# Side-chain swaps in an antibody against LAMTOR5

The starting design is an antibody Fv whose heavy chain (HC) and light chain (LC) sit on a loop-rich patch of late endosomal/lysosomal adaptor and MAPK and MTOR activator 5 (LAMTOR5) from Malacalcyonacea.

Starting design: VH: EVQLQESGAELVRPGTSVKMSCKAAGYISAHYSIGWVKQRPGHGLEWIGDIFQVFDVANYNEKFKGKATLTADTSSSTAYMQLSSLTSEDSALYYCARHNWEGGILIDYWGQGTLVTVSA VL: DIVMTQSPASLSASVGETVTITCRASENVDSYLTWYQQKQGKSPQLLVYNANSLFEGVPSRFSGSGSGTQFSLKINSLQPEDFGSYYCQHDGYKPLTFGTGTKLEIK

Target: MESDLESAVEELMQERGVVGVICTNQEGLALTVDGSASEVHAGLVSGIAQEARKLFPEIDLSPIVVLESDTCNLLIRSHEGTTTGVFKVPS

Nothing here has been assayed: all structures and effects on binding are a model's predictions. Numbering runs sequentially along each chain, and residues without HC or LC belong to the target.

Target Arg16 forms a salt bridge with LC Asp91 and lies against LC Tyr32 and HC Trp101. In CDR-H2, HC Phe52, HC Phe55 and HC Val57 gather around the strand residue Val19. In CDR-L3, LC Tyr93 and LC Lys94 meet the helix at Gln14. Each design is compared with the reference, the best design so far.

## LC Asp91 to Asn and LC Tyr93 to Asn

Is this design predicted to bind less well than the starting reference? Yes, less well.

The swaps remove the charge that pairs with Arg16 and a tyrosine that lies along Gln14 and Glu15 while hydrogen-bonding to the Glu11 backbone. Either loss could matter, but the design cannot be placed reliably, so its new contacts are unknown.

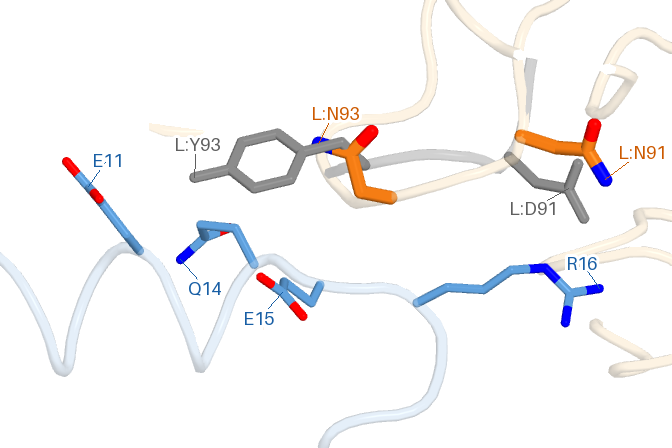
LC Asp91 to Asn and LC Tyr93 to Asn are overlaid on the reference pose, with old side chains gray, new ones orange, and target Glu11, Gln14, Glu15 and Arg16 blue. In every panel, a dashed line is a polar contact in that particular model; the description keeps to bonds found in a majority of the models.

## LC Asp91 to Glu and LC Tyr93 to Asp

Gain, loss or no change from these acidic swaps? A predicted loss.

Glutamate keeps the charge but adds a carbon, which may spoil the fit to Arg16, while LC Asp93 could repel Glu15. With no dependable pose, both ideas remain guesses.

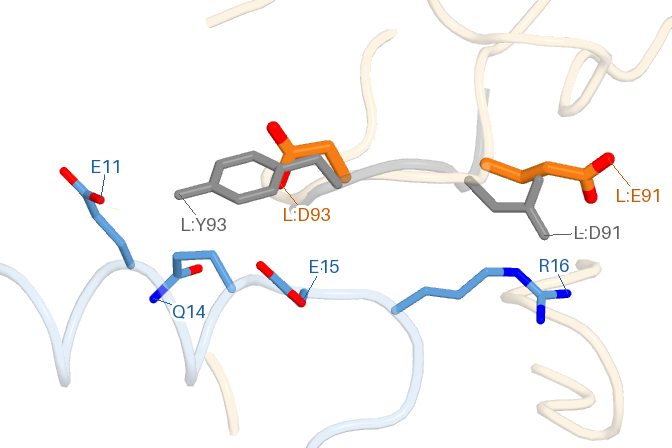
LC Asp91 to Glu and LC Tyr93 to Asp are overlaid on the reference pose beside Glu11, Gln14, Glu15 and Arg16.

## HC Glu102 to Asn and HC Gly104 to Asp

Could these CDR-H3 swaps give the binder a tighter hold? Yes, the modelled hold is tighter, and both enter the reference.

HC Glu102 only grazes Ser91, at the end of the target chain, whereas the shorter, neutral asparagine rests against it. HC Asp104 finds no lasting partner where glycine brushed Arg16. Elsewhere, HC Trp101 gains Gly17, while LC Tyr93 and LC Lys94 lose their hydrogen bonds to Glu11 and Met13, respectively. A better fit at the chain end may help, but neither swap is tested alone.

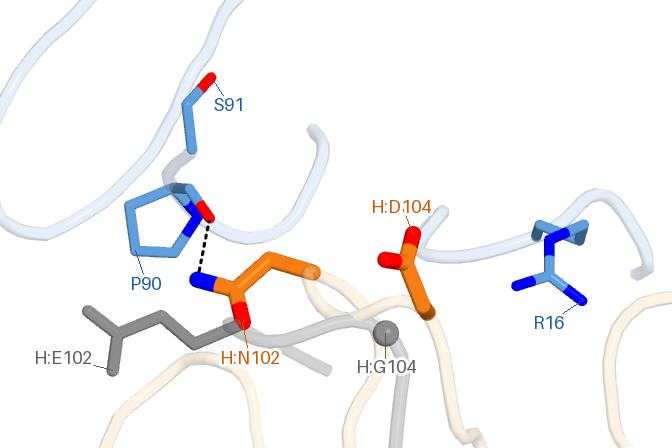
HC Glu102 to Asn and HC Gly104 to Asp appear with Arg16, Pro90 and Ser91.

## LC Tyr32 to Trp and LC Asp91 to Trp

What is the expected outcome of these two tryptophans? Probably diminished binding.

Both original residues engage Arg16. Bulky indoles remove its salt bridge and may crowd it, although no trustworthy pose emerges to confirm the crowding.

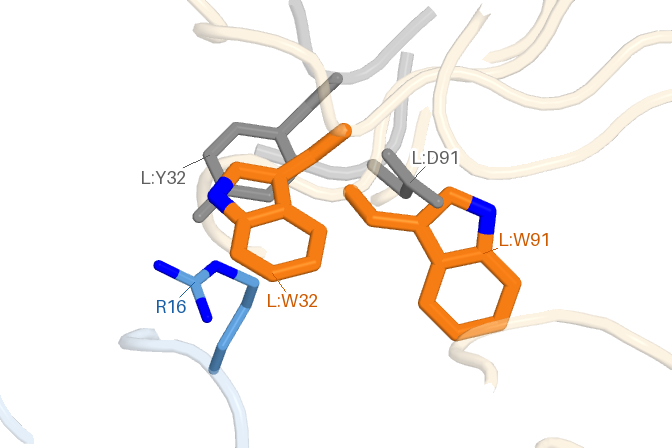
LC Tyr32 to Trp and LC Asp91 to Trp appear with Arg16.

## HC His31 to Arg and HC Phe55 to Tyr

A quick check on this pair: gain, loss or wash? A computed loss.

HC Arg31 trades histidine's packing against Val89 for a hydrogen bond to the Ser91 backbone. HC Tyr55 keeps Val19 and Ser36 but exchanges Cys72 for a bond to the Thr71 backbone. Polar groups must shed water to form such bonds, so these may not repay the lost packing.

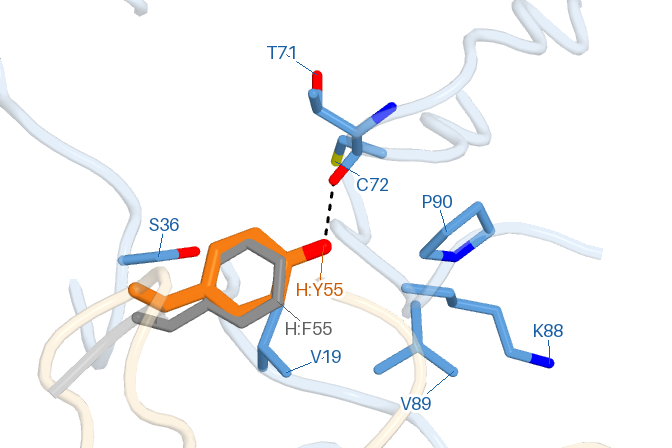
HC Phe55 to Tyr is shown among Val19, Ser36, Thr71 and Cys72.

## HC Val54 to Tyr and LC Tyr93 to Arg

Does this design count as a gain, a loss or neutral for binding? A predicted gain, and both swaps carry forward.

HC Val54 has no stable contact, but the longer tyrosine reaches Thr71 in a target loop, and HC Ala30 settles there too. LC Arg93 only skims Gln14, as the reference's tyrosine does. The Thr71 packing is the visible explanation, though arginine's charge may also contribute.

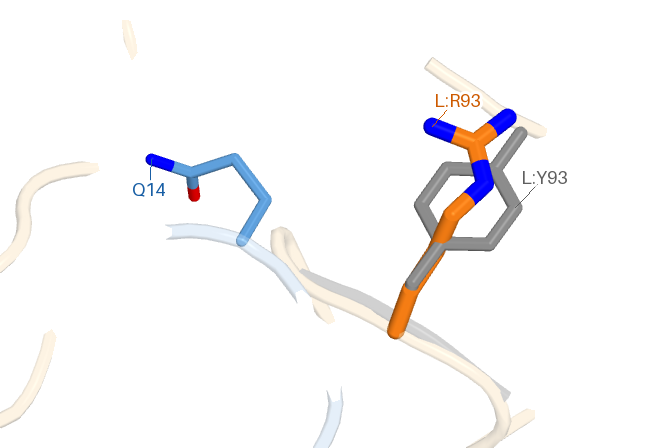
LC Tyr93 to Arg is shown beside Gln14.

## HC Asn102 to Tyr and LC Arg93 to Thr

Is this design expected to bind less well than the reference? Yes, far less well.

In the current reference, HC Asn102 hydrogen-bonds to the Pro90 backbone. Tyrosine gives up that bond and leans on Ser91, while HC Ala30 leaves Thr71. LC Thr93 stays peripheral, like the arginine it replaces. A ring may suit the target's chain end poorly, but the blame cannot be divided between the swaps.

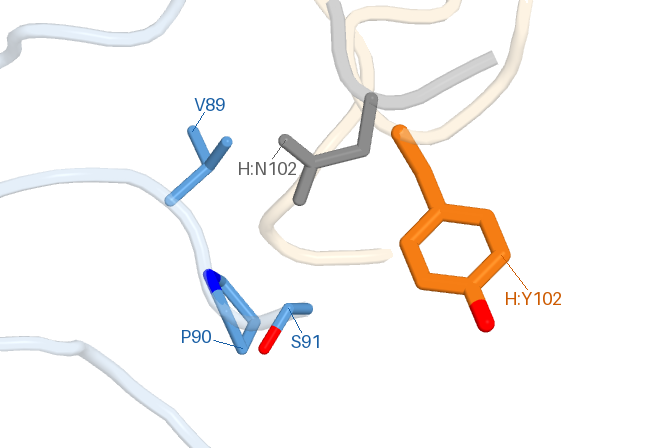
HC Asn102 to Tyr appears with Val89, Pro90 and Ser91.

## HC Leu106 to Gly

Gain, loss or no change from removing this side chain? Essentially no predicted change, so the reference keeps leucine.

Leucine only brushes Arg16, and glycine makes no sustained contact. HC Asp104 gains a salt bridge to Arg16, and HC His31 takes over the Pro90 hydrogen bond from HC Asn102. Either the leucine contributes little or these adjustments offset its removal.

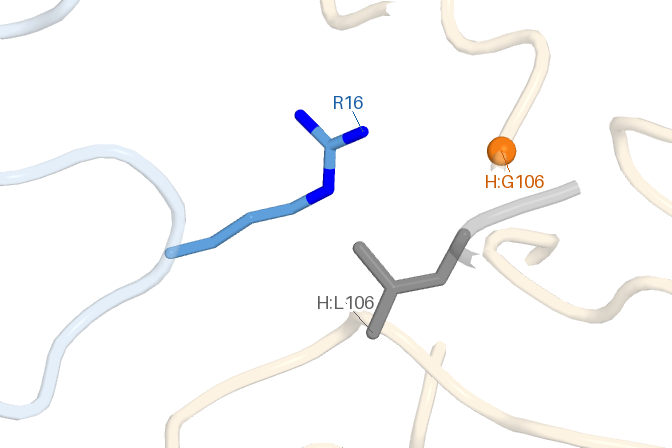
HC Leu106 to Gly is shown near Arg16.

## HC Asn102 to Trp and LC Gly92 to Tyr

Could these two aromatics tighten the hold? No, the computed hold is much looser.

Where asparagine bonds to Pro90, HC Trp102 bonds to the backbones of Val89 and Pro90 and spreads from Val89 to Ser91. LC Tyr92, like glycine, hardly meets Arg16. HC Ala30 again leaves Thr71, but the otherwise richer contacts do not explain so large a loss.

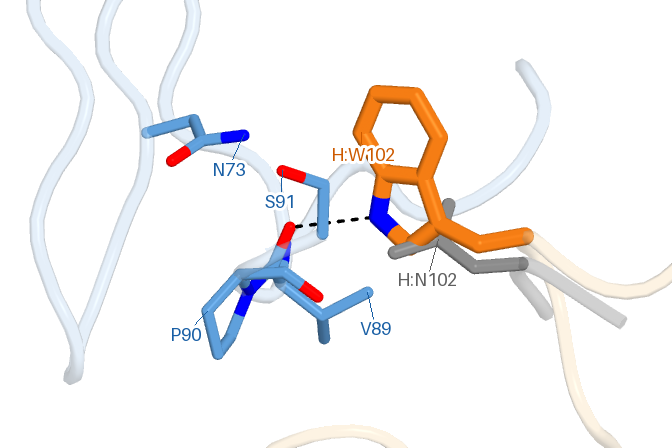
HC Asn102 to Trp appears with Asn73, Val89, Pro90 and Ser91.

## HC Phe55 to Leu and LC Lys94 to Arg

What should we expect from these conservative swaps? Probably greatly diminished binding.

HC Leu55 keeps Val19 but loses Ser36, and neighbouring HC Tyr54 comes off Thr71. LC Arg94 retains lysine's Gln14 contacts and adds hydrogen bonds to the Met13 and Val18 backbones. The lost packing looks the likelier cause, since branched leucine cannot reproduce a broad, flat ring.

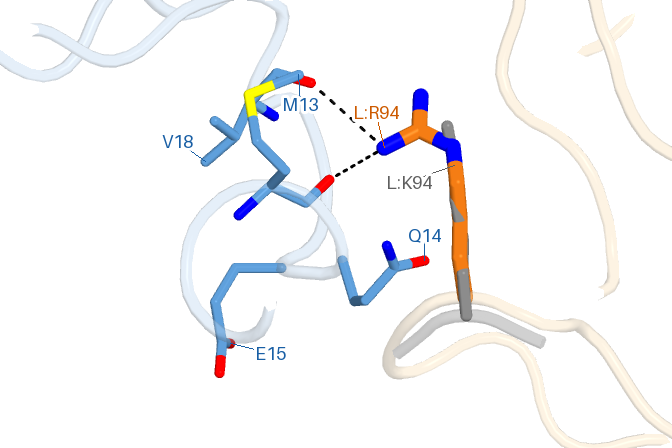
LC Lys94 to Arg is shown with Met13, Gln14, Glu15 and Val18.

## LC Gly92 to Tyr

A quick check on this swap alone: gain, loss or wash? A modelled gain, and it joins the reference.

Both glycine and tyrosine merely graze Arg16. Elsewhere, HC Phe55 picks up Cys72 and HC His31 loses Pro90. Direct contacts do not explain the gain; perhaps replacing flexible glycine steadies CDR-L3 next to LC Asp91. Since this swap helps alone, the large loss when it is paired with HC Trp102 points to the tryptophan.

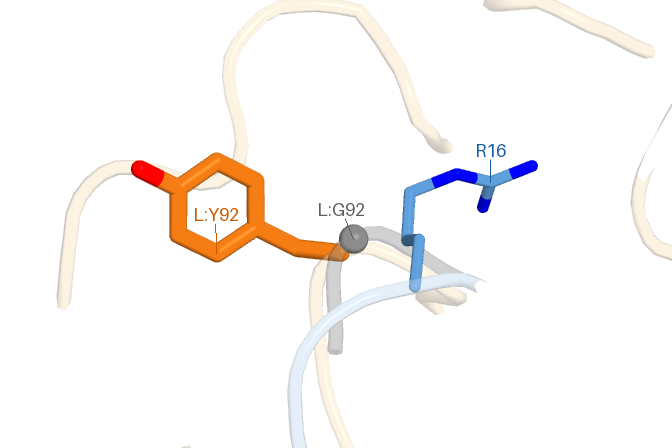
LC Gly92 to Tyr is shown beside Arg16.

## HC Phe55 to Leu and LC Tyr92 to Leu

Is the double-leucine design a gain, a loss or neutral? A large predicted loss.

HC Leu55 holds only Val19, giving up Ser36 and Cys72, and both HC Ala30 and HC Tyr54 leave Thr71. LC Leu92 is as marginal to Arg16 as tyrosine is. Both designs with HC Leu55 fare very poorly, which implicates it without isolating it.

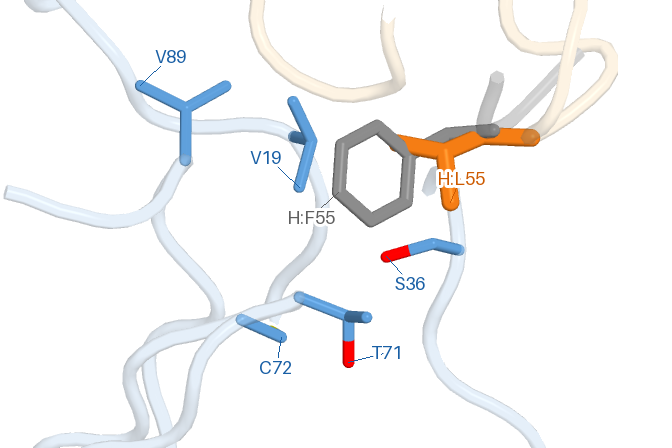
HC Phe55 to Leu appears among Val19, Ser36, Thr71, Cys72 and Val89.

## HC Phe55 to Arg and HC Asn59 to Lys

Does this more positive design bind less well in the model? Yes, much less well.

HC Arg55 still meets Val19 and bonds to the Thr71 backbone, but abandons Ser36 and Cys72. HC Lys59 loses asparagine's faint contact with Met13 and Gln14. A flexible, charged side chain is plausibly a poor substitute for a ring beside nonpolar Val19, though the lysine may share the cost.

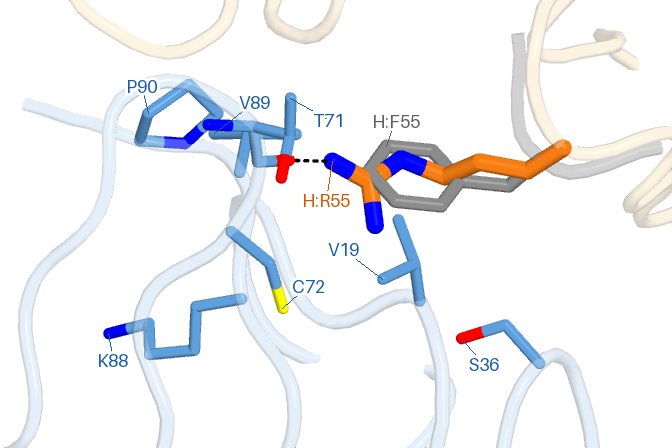
HC Phe55 to Arg is shown among Val19, Ser36, Thr71 and Cys72.

## LC Tyr32 to Phe and LC Lys94 to Arg

Gain, loss or no change from these close substitutes? A computed loss.

LC Phe32 still lies against Arg16 despite lacking the hydroxyl. LC Arg94 keeps the Gln14 contacts and adds bonds to the Met13 and Glu15 backbones. These contacts leave the loss unexplained.

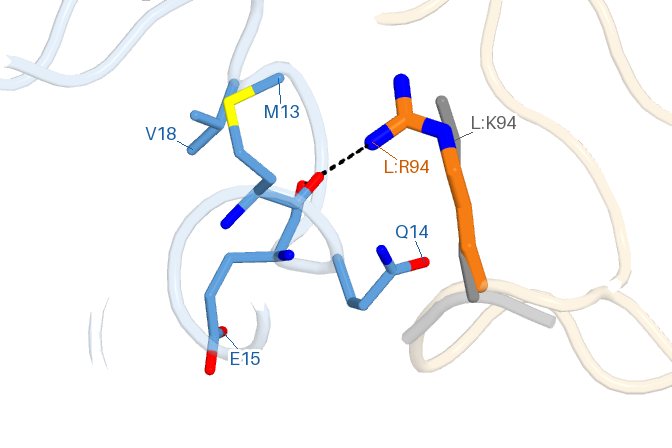
LC Lys94 to Arg appears with Met13, Gln14, Glu15 and Val18.

## LC Asp91 to Asn

Could this amide on its own give a tighter hold? No, the predicted hold is looser.

Asparagine is close to aspartate in size but uncharged. Both the salt bridge and the backbone hydrogen bond to Arg16 disappear, and the binder shifts, with HC Phe52 leaving Val89 for Gly35 and Ser36. This single swap suggests that the charge pair helps set the whole pose.

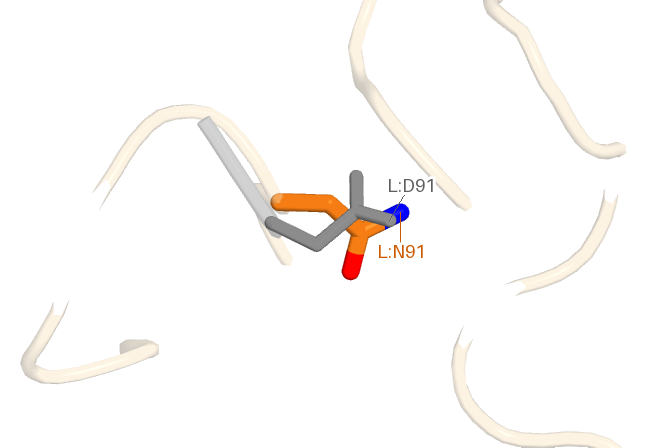
LC Asp91 to Asn is shown with the old binder overlaid on the new pose and no target residue near enough to draw.

## HC Trp101 to Tyr and LC Tyr32 to Leu

What is the expected outcome of these smaller side chains? Probably weaker binding.

HC Tyr101 keeps tryptophan's partners, Arg16, Gly17 and Val89, while LC Leu32 falls away from Arg16. Aromatic faces pair well with arginine's flat, charged tip, so removing one ring and shrinking another may leave it less well held.

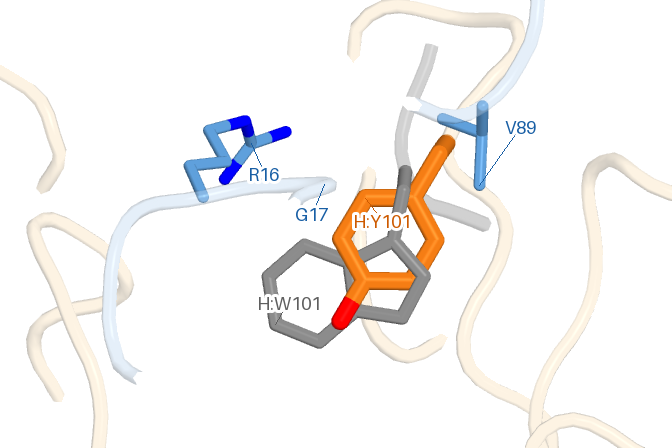
HC Trp101 to Tyr appears with Arg16, Gly17 and Val89.

## The best design and what the target wants

The best design in the series carries HC Val54 to Tyr, HC Glu102 to Asn, HC Gly104 to Asp, LC Gly92 to Tyr and LC Tyr93 to Arg. Its predicted binding is far better than the starting design's, with moderate confidence in the modelled interface.

Its sequence: VH: EVQLQESGAELVRPGTSVKMSCKAAGYISAHYSIGWVKQRPGHGLEWIGDIFQYFDVANYNEKFKGKATLTADTSSSTAYMQLSSLTSEDSALYYCARHNWNGDILIDYWGQGTLVTVSA VL: DIVMTQSPASLSASVGETVTITCRASENVDSYLTWYQQKQGKSPQLLVYNANSLFEGVPSRFSGSGSGTQFSLKINSLQPEDFGSYYCQHDYRKPLTFGTGTKLEIK

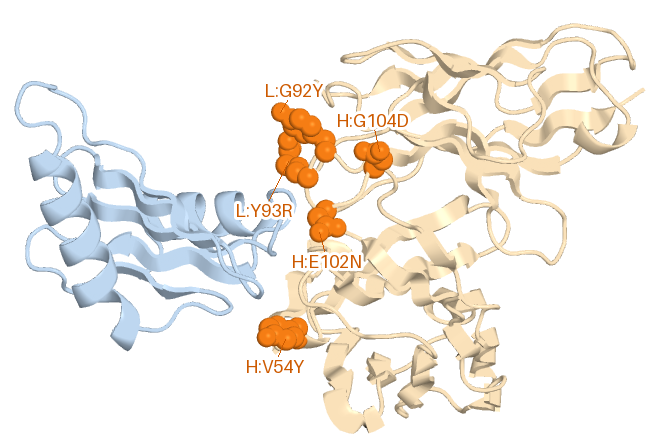
The whole final complex shows the target in pale blue, the binder in pale orange and the changed side chains as orange spheres.

Around Arg16, the predictions favor a short acid, LC Asp91, flanked by the aromatic LC Tyr32 and HC Trp101. They also prefer LC Tyr92 to glycine, despite its scant contact, and retain LC Lys94 against Gln14.

Across Val19 and the nearby loops, they favor nonpolar packing from HC Phe52, HC Phe55 and HC Val57, with HC Tyr54 and HC Ala30 reaching Thr71. At Pro90 and Ser91, they favor the compact, neutral, polar HC Asn102.

They argue against neutralizing LC Asp91 or replacing HC Asn102 with a large ring. On the weaker evidence of paired swaps, they also discourage replacing HC Phe55, LC Tyr32 or LC Lys94. Extra hydrogen bonds to the target's backbone appear in several losing designs, so the predictions favor preserving the charge pair and the aromatic packing over adding such bonds.